# Fitting a two-helix minibinder to a bacterial immunity protein

The surface this binder covered was a largely hydrophobic stretch of helices and neighbouring loops on a contact-dependent growth inhibition system immunity protein from Bacteroidota. The starting design, a 67-residue minibinder, laid two helices across it.

Target sequence (possibly one domain of the protein): MRLEPNWKFKNLDNLEKTNWAEPPFGSKLVQTIHKLRKVPLNEFEVEDMRIMIGQNISLKFLIPLAIEQLQIDLFVDGDLFEGDLLQAVLEVDDSFWMD

Starting binder: SKKEKRRKIRRELIKAIKKARKQYKEIIKMIRKGDKSERKKYSEIVKQFKEDLKELLKLLEELLESR

A model of the two together, with the target as the first chain:
């Protein structure tokens, strides 16, 4: 799938043509993931990217987005530690890189 | 063919990610050290890793376009 023009102004549900319903029950993590589906990508914070990539969600969009951030600041940190975004990107399952 | 091109890009991407994982270990050691006296050496390793990430992004974009 090509990255469309202005893709960073769109949210993941728009980009993937989905509508993730609010879960009736769920952990804080599940609630965060569903909330982030509606956030435009240019409004993603580093922690948002780290969380979603860690759950293997929307890697086609979030890996390019994260790599751009890492090119600016390789050691950028979300909420865990210096370099935690870098770690998340590099630990993505090999199946994504093989696809 | 288109299939052969995707296979080649895929192989290069896997090679790049394996290299990046190796470099990651050295970068984590540098973060934990925090030694400013090695700033020039540190700067060159980070610069090289950023160039490798740029290649990763290029390969990923080529793979996405070849679908």
């Amino acid at each position: 799938m090509r990255l469309e023009p202005n893709w960073k102004f769109k949210n993941l549900d728009n980009l993937e043509k989905t509508n993730w319903a609010e879960p009736p029950f769920g952990s804080k993590l599940v609630q965060t993931i569903h909330k982030l589906r509606k956030v435009p990508l240019n409004e993603f914070e580093v922690e948002d990217m780290r969380i979603m990539i860690g759950q293997n969600i929307s890697l086609k969009f979030l890996i390019p987005l994260a790599i751009e951030q890492l090119q600016i600041d390789l050691f950028v940190d979300g909420d865990l530690f210096e370099g935690d975004l870098l770690q998340a990107v590099l630990e993505v399952d090999d199946s994504f890189w093989m696809d | 063919s288109k299939k052969e091109k995707r296979r080649k890009i895929r192989r290069e991407l896997i090679k790049a990610i394996k290299k990046a994982r190796k470099q990651y270990k050295e970068i984590i050691k540098m973060i934990r050290k925090g030694d400013k006296s090695e700033r020039k050496k540190y700067s060159e390793i980070v610069k090289q890793f950023k160039e490798d990430l740029k290649e990763l992004l290029k390969l990923l974009e080529e793979l996405l376009e070849s679908r």

Nothing was tested at the bench: structures and changes in binding alike came from a prediction model. Each mutant was built on the best design so far and compared with it. All swaps were in the binder.

## Arg10 to Asn, Leu13 to Trp, Tyr42 to Val

This mutant was predicted to weaken binding, and the model could not place it reliably. On the first helix, Arg10 had hydrogen-bonded to the backbone of target Met98, and Leu13 had touched target Trp97. On the second, Tyr42 had met target Phe75. Any of the swaps could have been responsible.

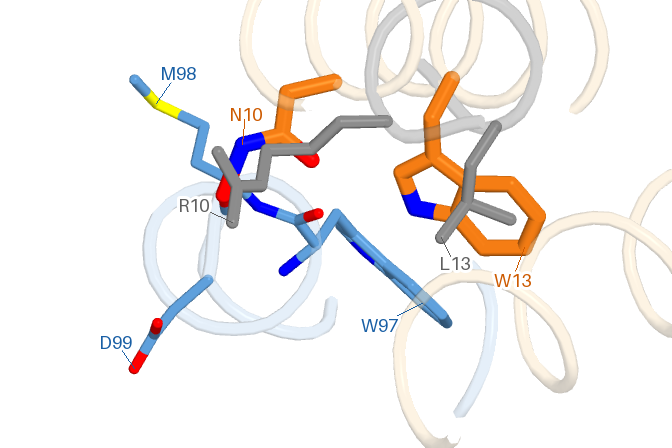
Arg10 to Asn and Leu13 to Trp near target Trp97, Met98 and Asp99, with old side chains gray, new ones orange and target residues blue. Throughout, dashed lines are the polar contacts of just the one model drawn; the description keeps to bonds found in a majority of the models.

## Leu57 to Phe

The swap was a predicted loss, leaving the binder's position uncertain. Leu57, on the second helix, had rested against target Pro64 and Ile67. With its neighbours unchanged, a rigid ring may have fitted poorly there.

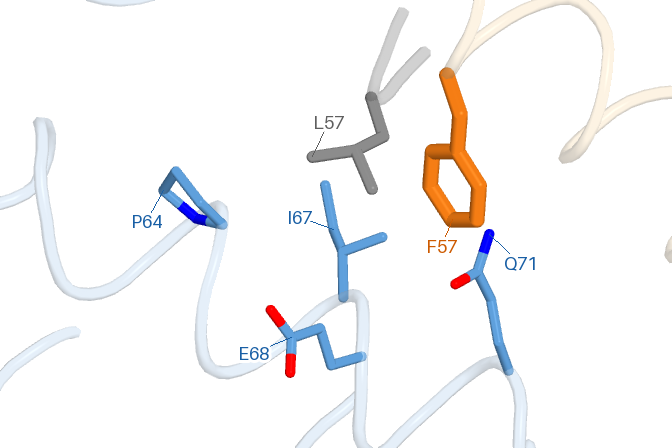
Leu57 to Phe beside target Pro64, Ile67, Glu68 and Gln71.

## Arg10 to Gln, Ile17 to Thr

The pair was predicted to be harmful, and no dependable arrangement emerged. Gln is shorter than Arg and uncharged, while Thr put a hydroxyl where Ile17 had offered hydrocarbon to target Trp97. Either could have loosened that end.

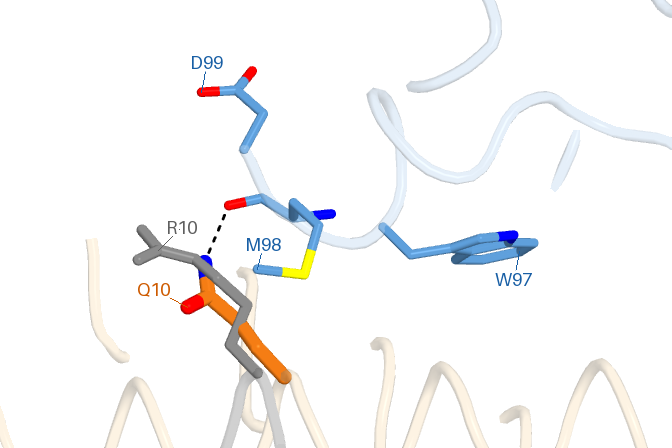
Arg10 to Gln near target Trp97, Met98 and Asp99.

## Leu53 to Gln, Arg67 to Lys

By the model, this mutant was less likely to bind, and its placement was doubtful. Leu53 had only grazed target Leu70, Leu74 and their neighbours. The terminal Arg67 had formed a salt bridge with target Asp99, so keeping its charge did not suffice in this combination.

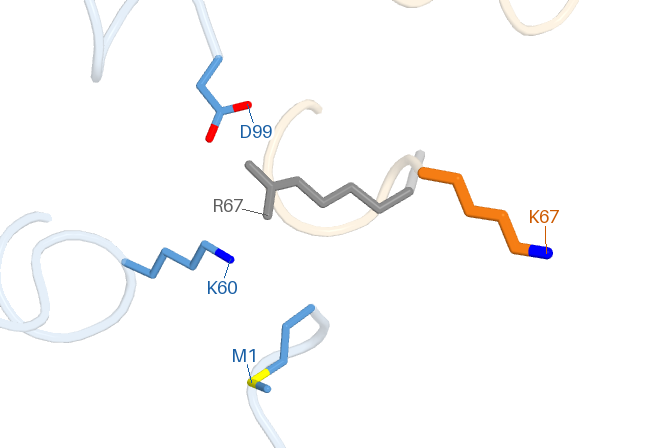
Arg67 to Lys, laid onto the earlier pose, near target Met1, Lys60 and Asp99.

## Arg10 to Phe

Phe was predicted to weaken binding, with no trustworthy complex to inspect. Its side chain cannot donate the hydrogen bond Arg10 made to target Met98, a plausible reason for the loss.

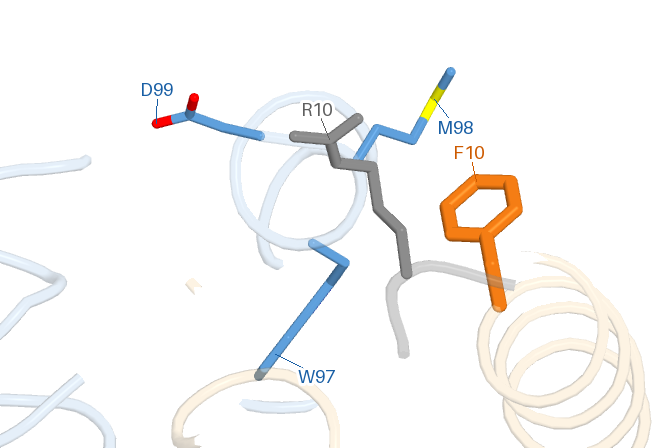
Arg10 to Phe near target Trp97, Met98 and Asp99.

## Arg6 to Pro, Ile27 to Leu, Leu57 to Gln

These swaps gave a predicted loss and an unresolved binding position. Arg6 had made no lasting contact, but proline can disrupt a helix. Ile27 had touched target Phe75, and Gln57 brought a polar group to a spot facing target Pro64 and Ile67.

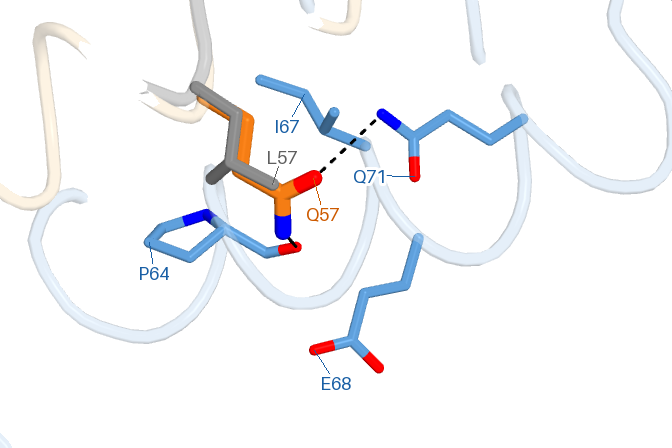
Leu57 to Gln beside target Pro64, Ile67, Glu68 and Gln71.

## Arg10 to Phe, Leu64 to Met

The combination was predicted to be harmful, and the model could not settle on a fit. Leu64 had only brushed target Met1, Arg2 and Lys60. Since Phe10 had already lost alone, this said little about Met64.

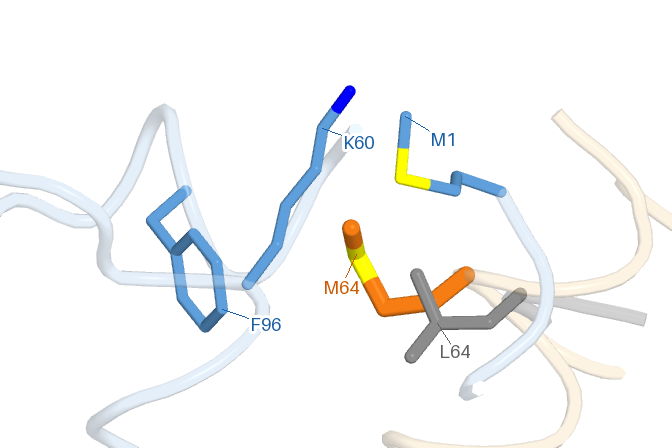
Leu64 to Met, laid onto the earlier pose, near target Met1, Lys60 and Phe96.

## Ile14 to Thr, Arg21 to Ile, Leu57 to Phe

This mutant was less likely to bind, by the model, which left its orientation unclear. Ile14 had leaned on target Trp97 and Met98. Ile21 could supply neither Arg21's salt bridge to target Asp94 nor its hydrogen bonds to the backbone of target Leu90 and Val92. Phe57 had also lost alone.

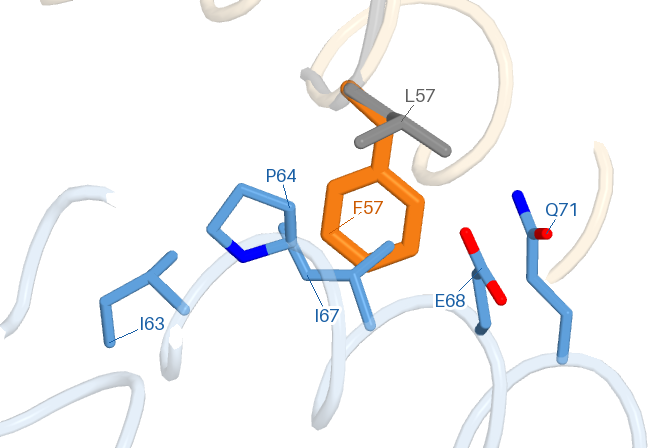
Leu57 to Phe, laid onto the earlier pose, near target Ile63, Pro64, Ile67, Glu68 and Gln71.

## Lys54 to Met, Leu64 to Asn

The outcome was a predicted loss, without a credible placement. Lys54 had merely skimmed target Gln71, and Leu64 was similarly peripheral, so the old contacts did not explain it.

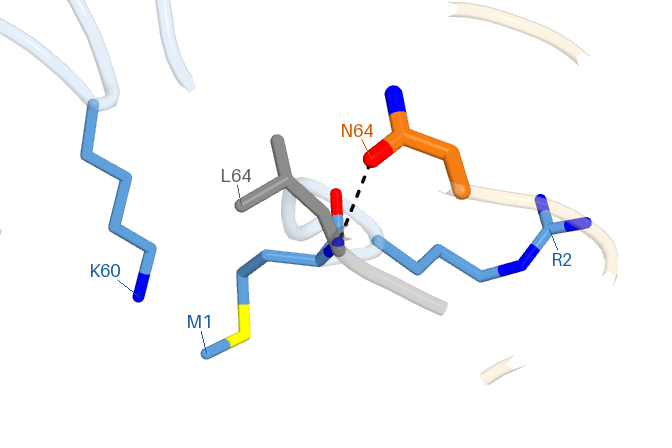
Leu64 to Asn near target Met1, Arg2 and Lys60.

## Phe49 to Tyr

Adding a hydroxyl was predicted to weaken binding and left the complex ill-defined. Phe49, on the second helix, had nestled among target Leu74, Leu86 and Leu90. Those side chains offer a hydroxyl no partner, which probably made it costly to bury.

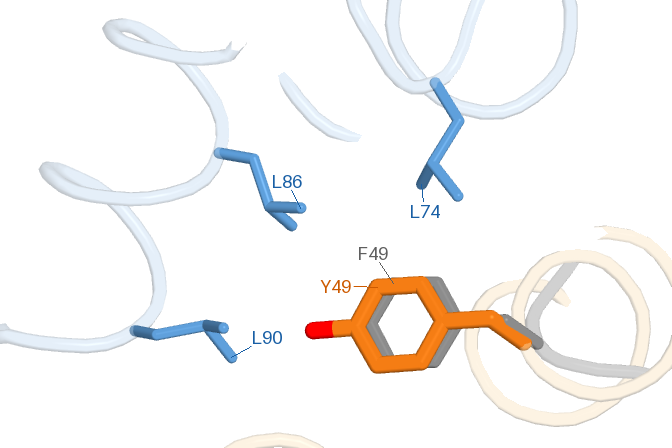
Phe49 to Tyr among target Leu74, Leu86 and Leu90.

## Leu57 to Phe, Leu60 to Ile

Together these were a predicted gain, and the mutant became the best design so far. The binder shifted. Leu57 had met target Pro64 and Ile67, whereas Phe57 lay against Ile67, Leu70 and Leu74. Position 60 moved from target Ile63, Pro64 and Phe96 to Ile67 and Trp97.

Elsewhere, Phe49 traded target Leu74 for Phe75, and Ile31 lost its contact with that Phe75. Phe57 had been unfavorable alone, so Ile60 may have allowed a pose that accommodated the ring, though it was never tried separately.

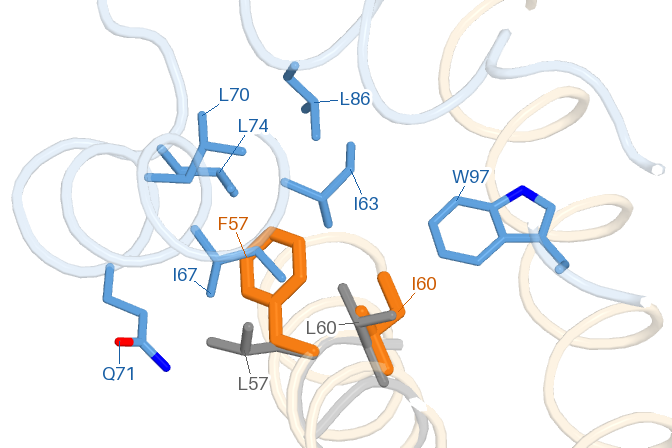
Leu57 to Phe and Leu60 to Ile, with the old binder laid onto the new pose, near target Ile67, Leu70, Leu74 and Trp97.

## Ala20 to Glu, Phe57 to Ser, Arg67 to Lys

A large predicted loss followed, and the binder no longer had a clear seat. Ser57 removed the ring's hydrophobic surface, and Glu20 put a charge near target Leu90. Lys also has fewer hydrogen-bond donors than Arg67, which had engaged the backbone of target Phe96, Trp97 and Asp99.

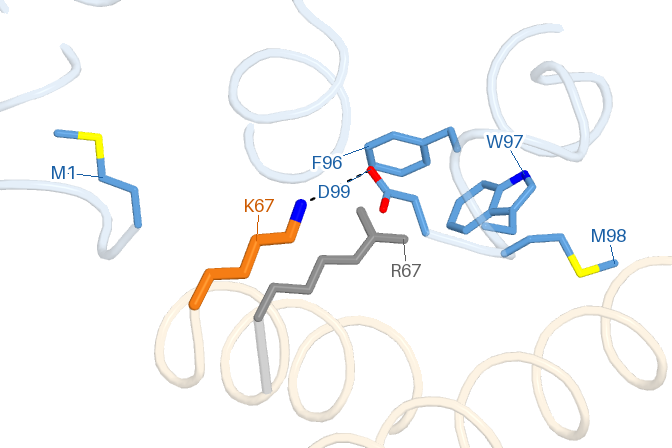
Arg67 to Lys near target Met1, Phe96, Trp97 and Asp99.

## Tyr24 to Ile, Lys50 to Ile

The model judged this mutant less likely to bind and was unsure where it sat. Tyr24 had covered target Gln87 and Leu90, and Lys50 had lain along target Leu74. Short, branched Ile may have lacked the reach at either position.

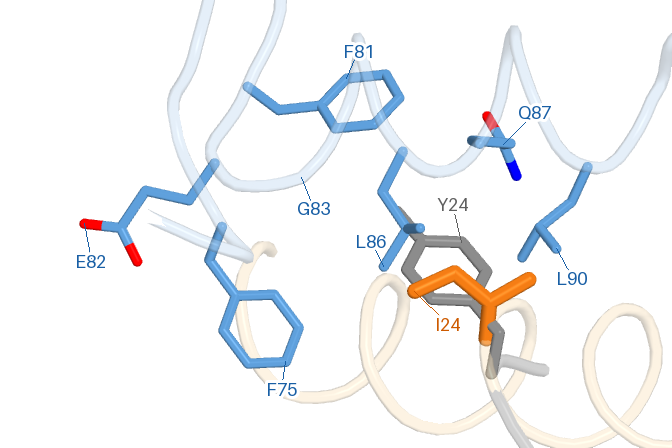
Tyr24 to Ile near target Phe75, Leu86, Gln87 and Leu90.

## Ile31 to Lys

This swap was predicted to strengthen binding greatly and was carried forward. Since the shift, Ile31 on the first helix had lacked a steady partner. Lys31 formed a salt bridge with target Glu82, in a loop, and that added charge pair probably explained the gain.

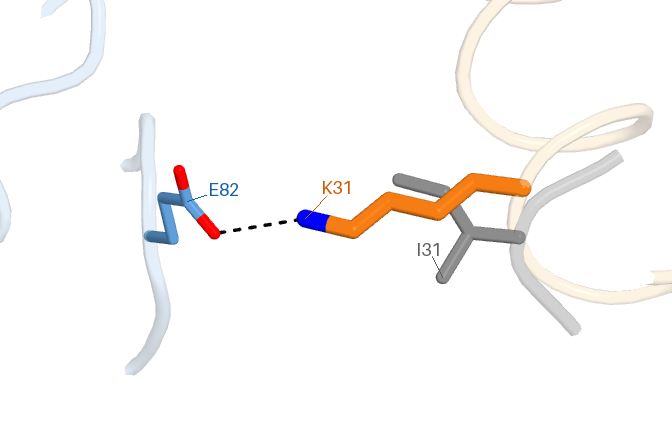
Ile31 to Lys beside target Glu82.

## Leu56 to Ala, Glu61 to Phe

The pair was predicted to be harmful. Phe61 reached target Pro64 and Ile67, where Glu61 had made only glancing contact, but Ala56 gave up a light touch on target Leu90. Binder Leu63, Leu64 and Glu65 also lost contacts with target Trp97, Phe96 and Met1 respectively, perhaps outweighing the new packing.

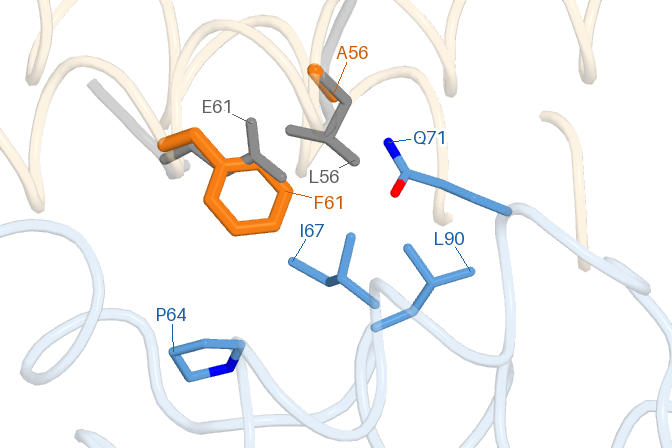
Glu61 to Phe and Leu56 to Ala near target Pro64, Ile67, Gln71 and Leu90.

## Arg10 to Glu, Lys31 to Ser, Leu53 to Phe

Binding was predicted to weaken sharply. Glu10 still touched target Met98 but lost the hydrogen bond to it and the contact with target Trp97. Ser31 dropped the bridge to target Glu82. Phe53 added target Leu90 to its neighbours, Leu74 and Leu86, which apparently did not compensate.

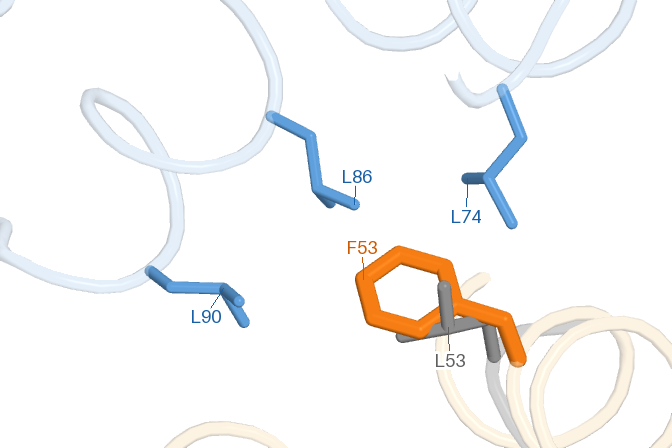
Leu53 to Phe among target Leu74, Leu86 and Leu90.

## Leu13 to Val, Arg21 to Lys, Glu61 to Leu

This trio was predicted to be helpful and became the best design so far. Val13 stayed against target Trp97. Lys21 gave up Arg's backbone hydrogen bonds and moved the salt bridge from target Asp94 to Glu91. Leu61 settled onto target Pro64 and Ile67, just as Phe61 had in a losing mutant, so those contacts alone did not explain the gain. No single swap could be credited.

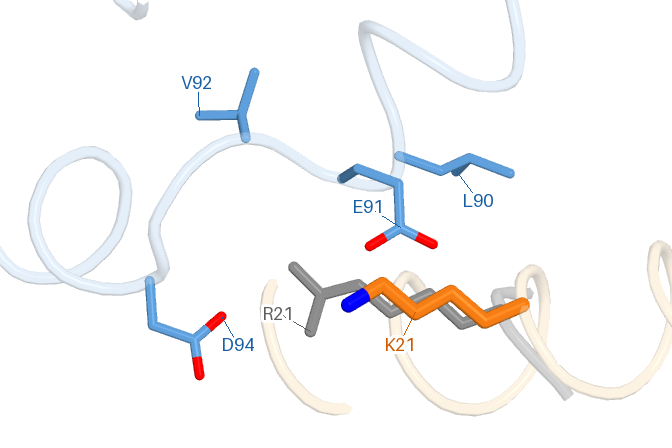
Arg21 to Lys near target Leu90, Glu91, Val92 and Asp94.

## Leu53 to Ala

The swap was predicted to be harmless, with no clear gain, so Leu53 stayed. Ala still touched target Leu74, suggesting that the extra bulk contributed little.

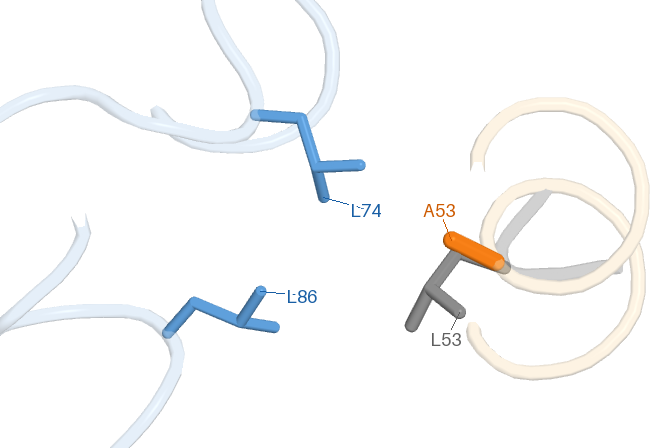
Leu53 to Ala near target Leu74 and Leu86.

## Glu65 to Ala

Predicted binding was essentially unchanged, and Glu65 stayed. Both residues hydrogen-bonded to target Met1 backbone to backbone, which probably made the side chain dispensable.

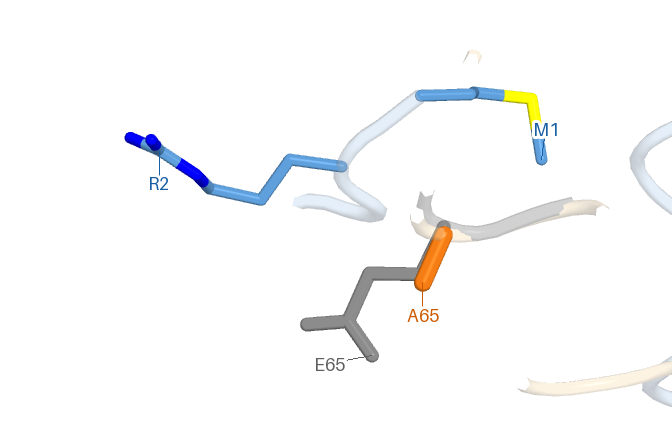
Glu65 to Ala near target Met1 and Arg2.

## What this target wants

The best design overall carried Leu13 to Val, Arg21 to Lys, Ile31 to Lys, Leu57 to Phe, Leu60 to Ile and Glu61 to Leu. Its interface was modelled with confidence, and it was predicted to be far more likely to bind than the start.

Final binder: SKKEKRRKIRREVIKAIKKAKKQYKEIIKMKRKGDKSERKKYSEIVKQFKEDLKELFKLILELLESR

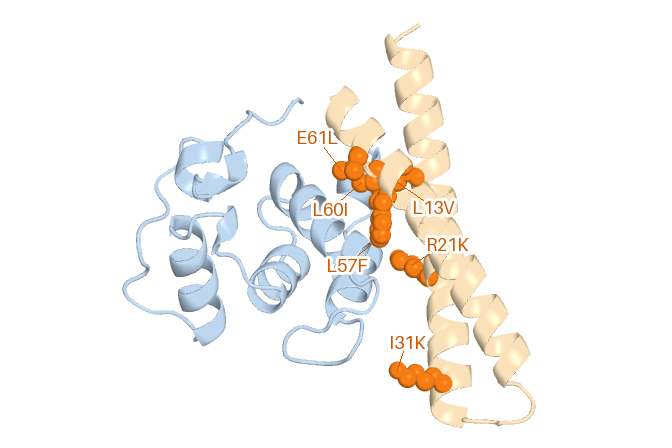
The final complex, with the target pale blue, the binder pale orange and the changed side chains as orange spheres.

The predictions favored a hydrophobic centre. Binder Tyr24 and Phe49 covered target Phe75 and Leu86, while Phe57, Ile60 and Leu61 surrounded target Ile67. Binder Val13, Ile14 and Ile17 gathered on target Trp97.

Around that centre, they favored long, positive side chains. Lys31, opposite target Glu82, had the clearest support. Lys21 paired with target Glu91, while Arg10 and Arg67 hydrogen-bonded to the target backbone between Phe96 and Asp99. Binder positions 53 and 65 each tolerated Ala.

The predictions argued against a hydroxyl on Phe49 and against Phe57 without Ile60. Every mutant that replaced Arg10 or Arg67, or made position 57 polar, was also a predicted loss, although most carried other swaps that could share the blame.